# Side-chain changes in an antibody Fv against a copper-transporting P-type ATPase

The target is a copper-transporting P-type ATPase from Bacillota.

Target sequence: MLKKILIEGMSCNKCVAHVKEALEELKDAKSIEVNLQEKYAKVDTTSDDEEIKEKIDDAGYDVISIDNL

Starting Fv, numbered sequentially along each chain: VH: QVQLVESGGGVVRPGRSLRLSCAASGFDLDLRSMNWVRQAPGKGLEWVAYINDFTNEPYYRDSVKGRFTISRDDSKNTLYLQMNSLRTEDTAVYYCARNYRKGSPFYIYFGDFDVWGLGTTVTVSS VL: DIVMTQSPLSLSVTPGEPASISCRSSQSLLNSKGKNSLDWYLQKPGHSPQLLIYLASKRFSGVPDRFSGSGSGTEYTLKISRVEAEDVGVYYCMQGLQVPPTFGQGTKLEIK

Modelled complex:
């Protein structure tokens, strides 16, 4: 399912790379997009929202919201 | 597959230098904070040095400050430990270790070593 | 430096029975985000250490669910619900709150 994730704490290009790497670890992850300027990421994954939050938290950032697209 | 392989250990006399290398594969070294951890023969684990993935700011245990330098070459995906003025108490197996939780500009983590190398042995004896 | 004290230092366990290892820190390991900065590692004979538990209670990927961590502040416990032969080795706790990160002395787990 395609998810849009609002993320707090992304302030630089390395932050974008950290988030992208974390999302690549999700189950069946594809179509990963990370947008620094708008502070969001998108991923198509079979992982649930709790798993997504955990991966982003472990990457050092905070999830504001997760929406299904 | 994610892997760390150390090299550069050896037998040297006190006061000499060695340079340890840790070749990383399966991940981008630039995206992870890295550590050196050592284990003297028959002893427990002892953290040695850390390098931050954002700032490249190094941290050292007090007993090695001024003698050891942690660095990395992102183009070679390799971590280094330059060890100068070696002492007998530096004798140990040296591991490189990767932090699992990625750093951010706001948070520094000093643990969660999810990948360890096989170790390289340093022996300092007269 | 934060001192990490493990007990027991040695443990002999019959296969299939539970095991429990304690770790105490000289000061609280609670960080500014409300997380306990405590890891558990296993070093099997002849091998590099491996991460079992991070943030006191989070089981690292691929670690069997018979391993669990608990505790907060200055007192932490690693439990193995049913010990297996592959669990032999030395267990270390480590604090990651501040420099230098510091390990406990280790607990050697043996079968029988």
């Amino acid at each position: 399912m395609l998810k849009k994730i609002l993320i707090e704490g992304m302030s630089c290009n390395k932050c974008v790379a950290h988030v992208k790497e974390a999302l690549e670890e999700l189950k069946d992850a594809k179509s990963i997009e990370v947008n620094l300027q708008e502070k969001y990421a998108k991923v198509d994954t079979t992982s649930d929202d709790e798993e997504i939050k955990e991966k982003i938290d472990d990457a050092g950032y905070d999830v504001i919201s997760i929406d299904n697209l | 597959q994610v892997q760390l392989v150390e090299s550069g250990g050896g037998v040297v006399r006190p006061g000499r230098s060695l340079r340890l290398s840790c070749a990383a594969s399966g991940f981008d070294l630039d995206l992870r904070s890295m550590n050196w951890v050592r284990q003297a023969p028959g002893k427990g684990l002892e953290w040695v040095a850390y390098i931050n993935d954002f700032t490249n700011e190094p941290y050292y245990r007090d007993s090695v400050k001024g003698r050891f330098t942690i660095s990395r070459d992102d183009s070679k995906n390799t971590l280094y430990l330059q060890m100068n003025s070696l002492r007998t108490e530096d004798t140990a197996v040296y591991y490189c270790a990767r932090n699992y939780r990625k750093g951010s500009p706001f948070y520094i983590y000093f643990g969660d070593f999810d990948v360890w190398g096989l170790g390289t042995t340093v022996t300092v004896s007269s | 430096d934060i001192v990490m004290t493990q007990s027991p230092l040695s443990l002999s366990v019959t296969p299939g029975e539970p095991a429990s290892i304690s770790c105490r820190s000289s000061q609280s390991l609670l960080n500014s985000k409300g997380k306990n900065s405590l890891d558990w590692y296993l070093q099997k004979p002849g091998h590099s250490p491996q991460l079992l538990i991070y943030l006191a209670s989070k089981r690292f990927s691929g670690v069997p669910d018979r391993f669990s961590g608990s505790g907060s502040g200055t007192e932490y416990t690693l439990k193995i619900s049913r010990v297996e032969a592959e669990d032999v080795g030395v267990y270390y706790c480590m604090q990651g709150l501040q420099v230098p990160p510091t390990f406990g002395q280790g607990t050697k787990l043996e079968i029988k």

All structures and outcomes described here are computational predictions of the binding interface, not measurements.

## VH loops at the target helices

VH Y100→F is a probable wash for predicted binding. In CDR-H3, the tyrosine rests against target D58 and hydrogen-bonds to it. Phenylalanine keeps the ring contact without the hydrogen bond, which suggests that the hydroxyl contributes little here. The starting Fv remains the parent sequence.

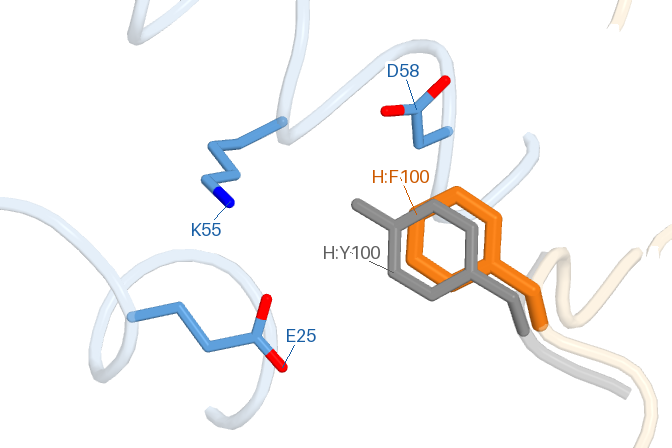
VH Y100→F near target E25, K55 and D58, with the old side chain in gray, the new one in orange and target residues in blue. These views use one predicted model apiece and draw its polar contacts as dashes; the discussion ignores those that don't recur across predictions.

In the VH L31→E design, the predicted hold on the target is weaker. This CDR-H1 leucine lies against target K14, A17 and H18, and its backbone hydrogen-bonds to H18. The variant cannot be placed reliably, so its contacts are unknown. Plausibly, partly burying a carboxylate costs more than the nearby lysine repays. The change is dropped.

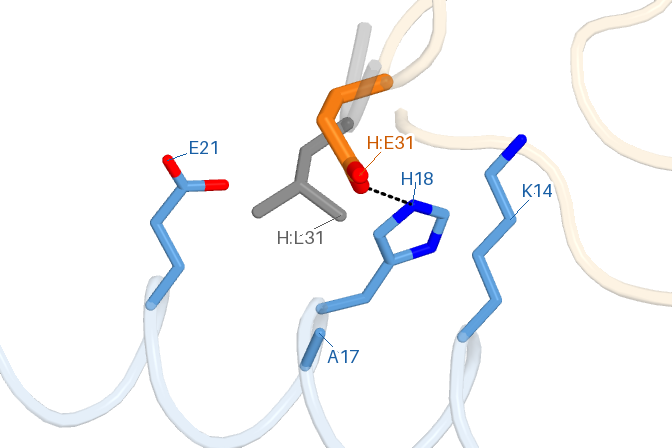
VH L31→E beside target K14, A17, H18 and E21.

The computed effect of VH D53→E + VH Y100→F + VL Y54→R on binding is favorable. In CDR-H2, VH E53 preserves the hydrogen bonds to target K14 and H18, while VH F100 only grazes target D58. In the framework, VL R54 replaces the tyrosine's hydrogen bond and packing at D58 with a salt bridge, matching the charge of this acidic helix.

The pose also shifts. VH R101 leaves target D58 to lie against H18 and A22 and pair with E25, while VH L31 and K102 lose their packing against target H18. No single change can take the credit, and all three enter the parent sequence.

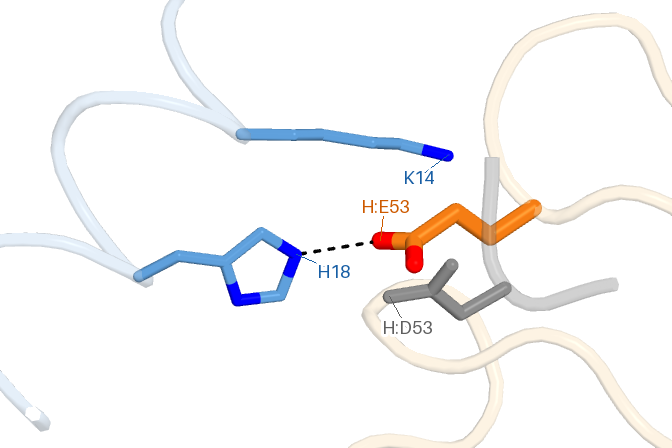
VH D53→E beside target K14 and H18.

VH F54→W + VH R101→Q + VH K102→I is a probable impairment to modelled binding. Tryptophan keeps the CDR-H2 contacts with target C12 and K14 and adds H18, and isoleucine exchanges a backbone hydrogen bond to target H18 for packing. Glutamine, however, gives up the arginine's contacts with target H18, E21, A22 and E25 and only skims D57 through G60. That loss may outweigh the added packing, although the changes are not separated. The parent sequence stands.

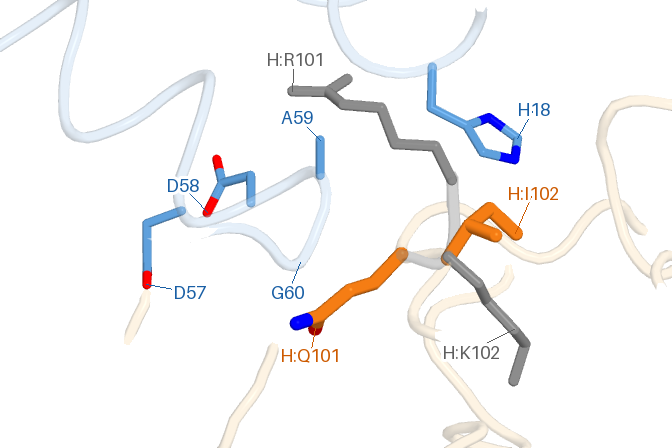
VH R101→Q + VH K102→I near target H18 and D57 through G60, with the old binder overlaid on the new pose.

## The CDR-H3 and VL periphery

With VH F106→D + VL V99→I, the Fv is expected to hold the target more strongly. Neither position, in CDR-H3 and CDR-L3 respectively, makes a lasting target contact before or after. Elsewhere, VH F54 gains packing against target H18, and VH P105 against target C12. An indirect adjustment of the loops is possible, but cannot be assigned to either change. Both are carried forward.

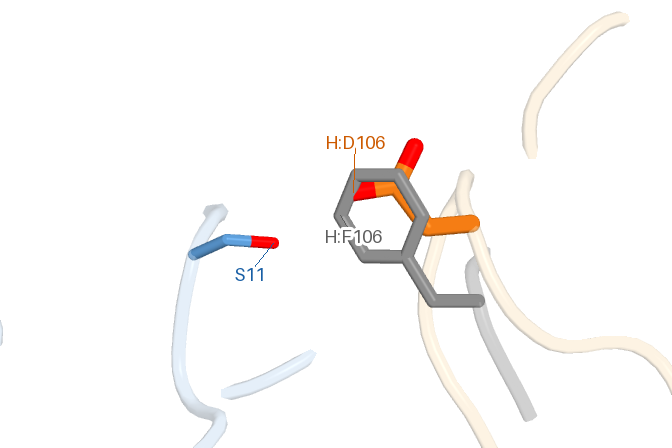
VH F106→D with target S11.

The predicted effect of VL N31→D on binding is favorable. Neither asparagine nor aspartate at this CDR-L1 position touches the target consistently, so the contacts do not explain the gain. This design becomes the parent sequence.

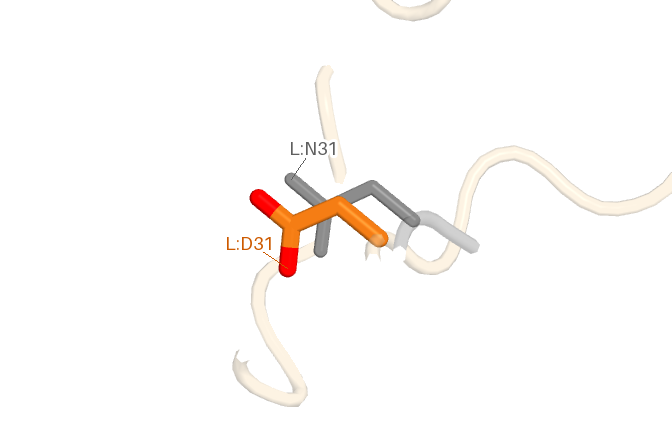
VL N31→D, with no target residue close enough to be drawn.

## Around target H18, E21 and E25

VH R32→H + VH S104→G is a probable large impairment to computed binding. In CDR-H1, the arginine forms a salt bridge with target E21, whereas the shorter, mostly neutral histidine finds no stable partner. VH position 104 touches the target only lightly as either serine or glycine. VH R101 also loses its packing against target H18 and A22, and VH K102 against target A59, so the disturbance appears to spread. Neither change is kept.

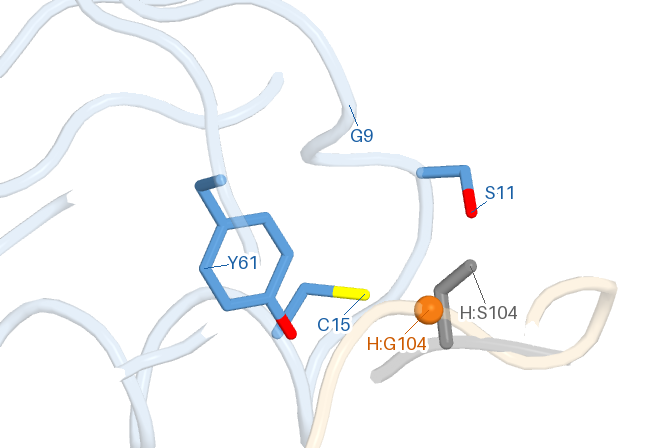
VH S104→G among target G9, S11, C15 and Y61.

In the VH L31→N + VH R101→G design, the modelled hold on the target is far weaker. Asparagine merely brushes target K14 and H18, without the leucine's close fit against K14 and A17. Glycine has no side chain to lay along the target helix or pair with its E25, and VH F100 also loses its packing against target D58. Removing so much contact from one helix probably accounts for the decline, and the parent sequence is retained.

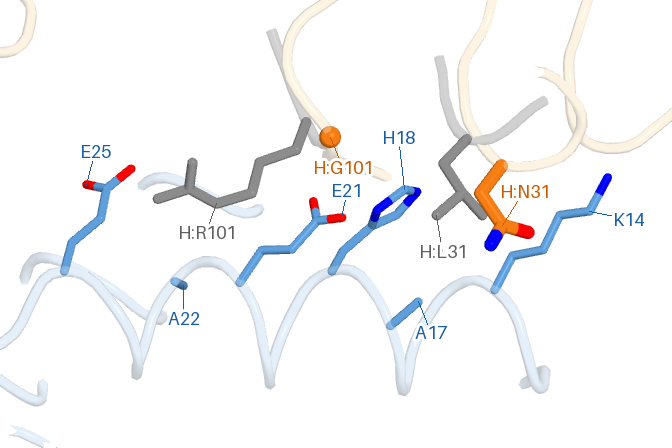
VH L31→N + VH R101→G along target K14, A17, H18, E21, A22 and E25.

The expected effect of VH R101→H + VH Y107→N on binding is detrimental. Histidine settles against target G60, away from the helix where arginine reaches E25. In CDR-H3, VH N107 turns a glancing contact with target G60 into a hydrogen bond to its backbone, but VL K33 loses its own bond to that backbone. These contacts, and some new packing around target H18, apparently do not replace what is lost. Both changes are discarded.

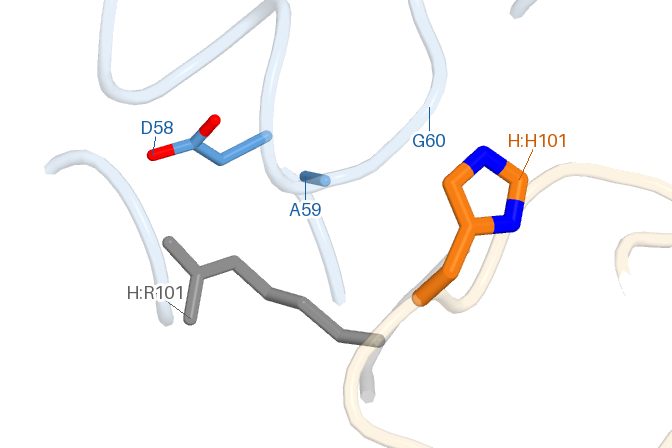
VH R101→H near target D58, A59 and G60, with the old binder overlaid on the new pose.

VH R32→H alone is a probable large impairment to predicted binding. The salt bridge to target E21 disappears, and VH R101 trades its packing along target H18, E21 and A22 for G60. VH K102 pairs with target E21 instead, evidently without compensating. The histidine is thus sufficient for a large loss without VH S104→G, perhaps because VH R32 also helps to keep CDR-H3 seated. The parent sequence keeps its arginine.

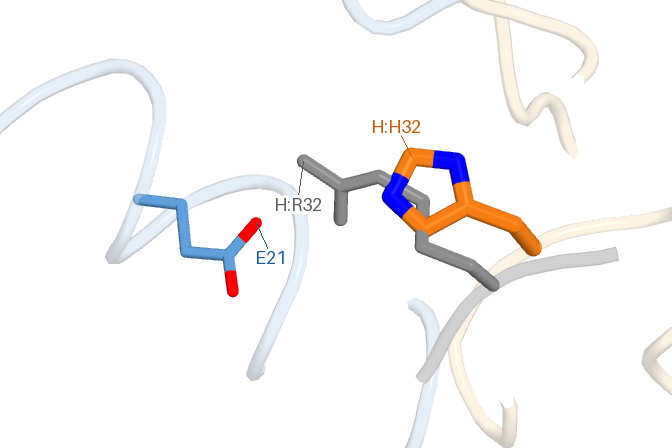
VH R32→H beside target E21.

## The target's cysteine pair and the D58 patch

In the VH L31→Y + VH D106→T + VL R54→I design, the computed hold on the target is far weaker. Tyrosine still lies against target K14 and A17 and adds packing at H18, while VH position 106 stays out of steady contact. Isoleucine cannot supply the arginine's salt bridge and hydrogen bond to target D58, and VH R101 again loses its helix packing. Leaving that aspartate without the arginine is a plausible cause, though the bulkier tyrosine may contribute. None of the changes is adopted.

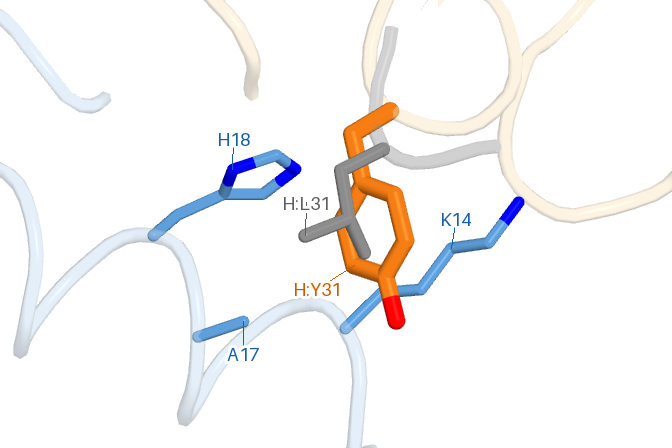
VH L31→Y beside target K14, A17 and H18.

The modelled effect of VH E53→R + VH S104→D + VH D106→E on binding is strongly detrimental. In the parent sequence, VH E53 hydrogen-bonds to target K14 and H18, VH S104 skims target G9, S11 and C15, and VH D106 has no regular partner. No dependable placement emerges for the variant. Repulsion between the new arginine and target K14 is conceivable, but there are no contacts to confirm it. The parent sequence is unchanged.

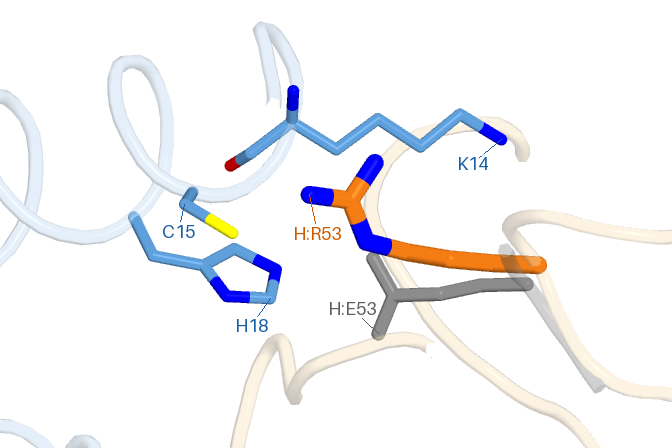
VH E53→R near target K14, C15 and H18, with the variant overlaid on the earlier design's pose.

VH F54→S + VH S104→N + VL K35→H is a probable major impairment to predicted binding. Serine removes the ring that covers target C12, K14 and H18, and histidine in CDR-L1 forfeits the lysine's salt bridge to target D57. VH N104 gains hydrogen bonds to target G60 and Y61, but neighboring VH G103 loses its backbone bond to target A59. The new polar contacts seem a poor exchange for the lost packing and charge pairing, and the design is set aside.

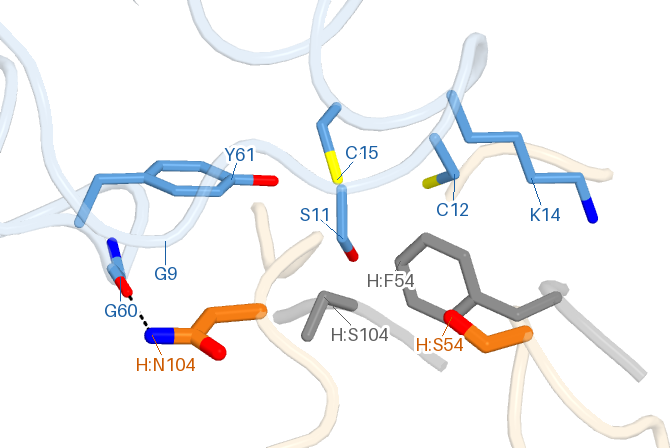
VH F54→S + VH S104→N among target C12, K14, C15, G60 and Y61.

With VL R54→K, the expected hold on the target is weaker. Arginine forms a salt bridge with target D58 and hydrogen-bonds to its backbone, whereas lysine hardly reaches the residue. Since the charge is conserved, the position appears to need the length and branched hydrogen-bonding geometry of arginine, which stays in the parent sequence.

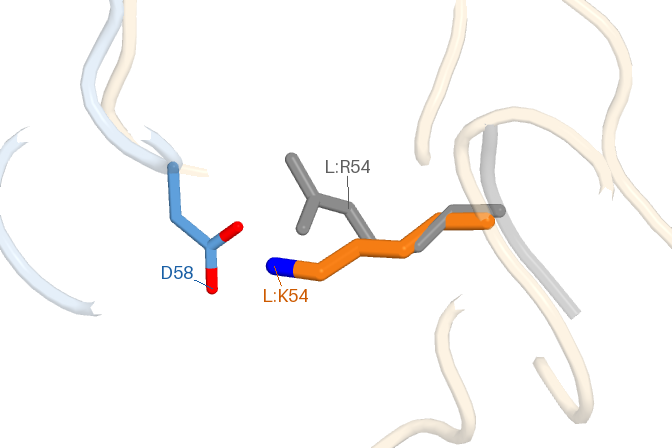
VL R54→K beside target D58.

The computed effect of VH F54→I + VH R101→N on binding is strongly detrimental. Isoleucine is hydrophobic, yet makes only faint contact with target C12 and K14, and VH P105 loses its packing against target C12. Asparagine, like glutamine before it, leaves the target's H18 to E25 stretch for loose contacts with D57 through G60. Both changes may contribute, and neither is retained.

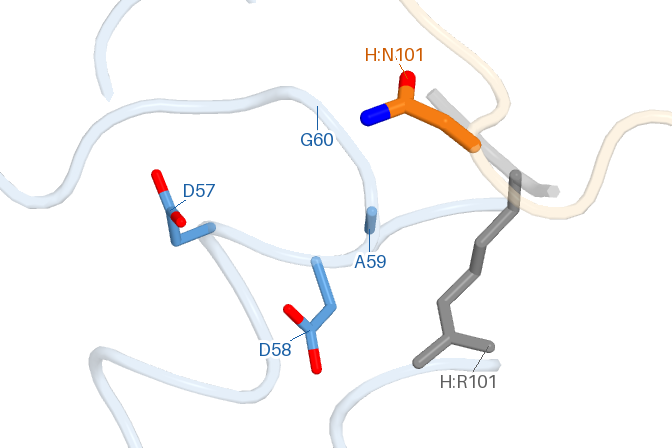
VH R101→N near target D57 through G60, with the old binder overlaid on the new pose.

VH E53→D + VH F100→Y + VL R54→Y, which restores the starting residues at these positions, is a probable large impairment to modelled binding. VH D53 keeps the bonds to target K14 and H18, and VH Y100 adds a hydrogen bond to target K55. VL Y54 contacts target D58 without a salt bridge. VH R101 returns to target D58 and loses its packing along H18, E21 and A22. One reading is that an arginine at VL 54 satisfies the aspartate and frees VH R101 for the other helix, although the three changes are again tested together. The parent sequence is kept.

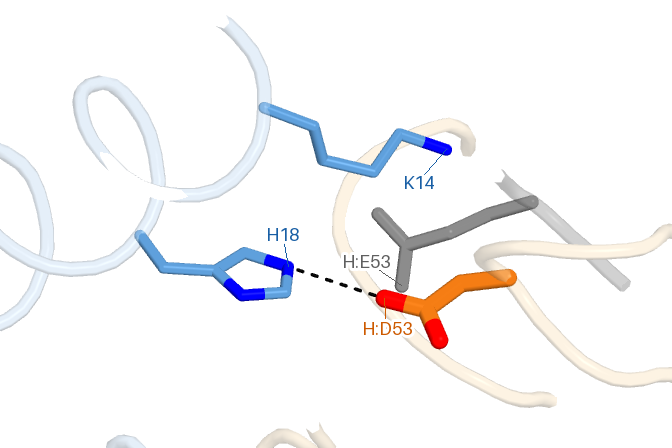
VH E53→D beside target K14 and H18.

## The interface as a whole

The best design carries VH D53→E + VH Y100→F + VH F106→D + VL N31→D + VL Y54→R + VL V99→I. It is predicted to bind far better than the starting Fv, with moderate confidence in the modelled interface.

Its sequence: VH: QVQLVESGGGVVRPGRSLRLSCAASGFDLDLRSMNWVRQAPGKGLEWVAYINEFTNEPYYRDSVKGRFTISRDDSKNTLYLQMNSLRTEDTAVYYCARNFRKGSPDYIYFGDFDVWGLGTTVTVSS VL: DIVMTQSPLSLSVTPGEPASISCRSSQSLLDSKGKNSLDWYLQKPGHSPQLLIRLASKRFSGVPDRFSGSGSGTEYTLKISRVEAEDVGVYYCMQGLQIPPTFGQGTKLEIK

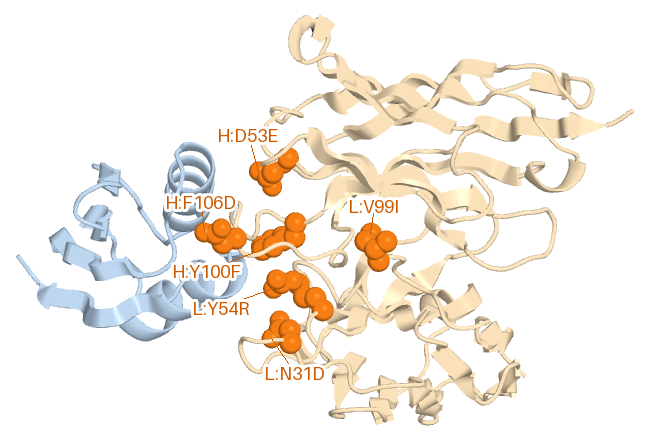
The whole final complex, with the target in pale blue, the binder in pale orange and side chains that differ from the start as orange spheres.

The predictions favor arginines facing the target's acidic helical surfaces: VH R32 at E21, VH R101 lying along the helix to E25, and VL R54 at D58. Single changes support VH R32 and VL R54, whereas VH R101 is replaced only in combinations, all unfavorable. VL K35 and K58 extend the charge pairing to target D57 and E54.

Around target C12, K14, A17 and H18, the favored binder presents a leucine at VH 31, a phenyl ring at VH 54 and an acidic hydrogen-bonding side chain at VH 53, the latter two inferred from combined changes. The ring at VH 100 appears not to need a hydroxyl, and positions without direct contact, such as VL 31, can still matter.

The predictions argue against shortening or neutralizing the arginines, or even substituting lysine at VL 54. They also disfavor polar replacements at VH 31 and VH 54, and hydrogen bonds near target G60 that come at the expense of established packing and salt bridges.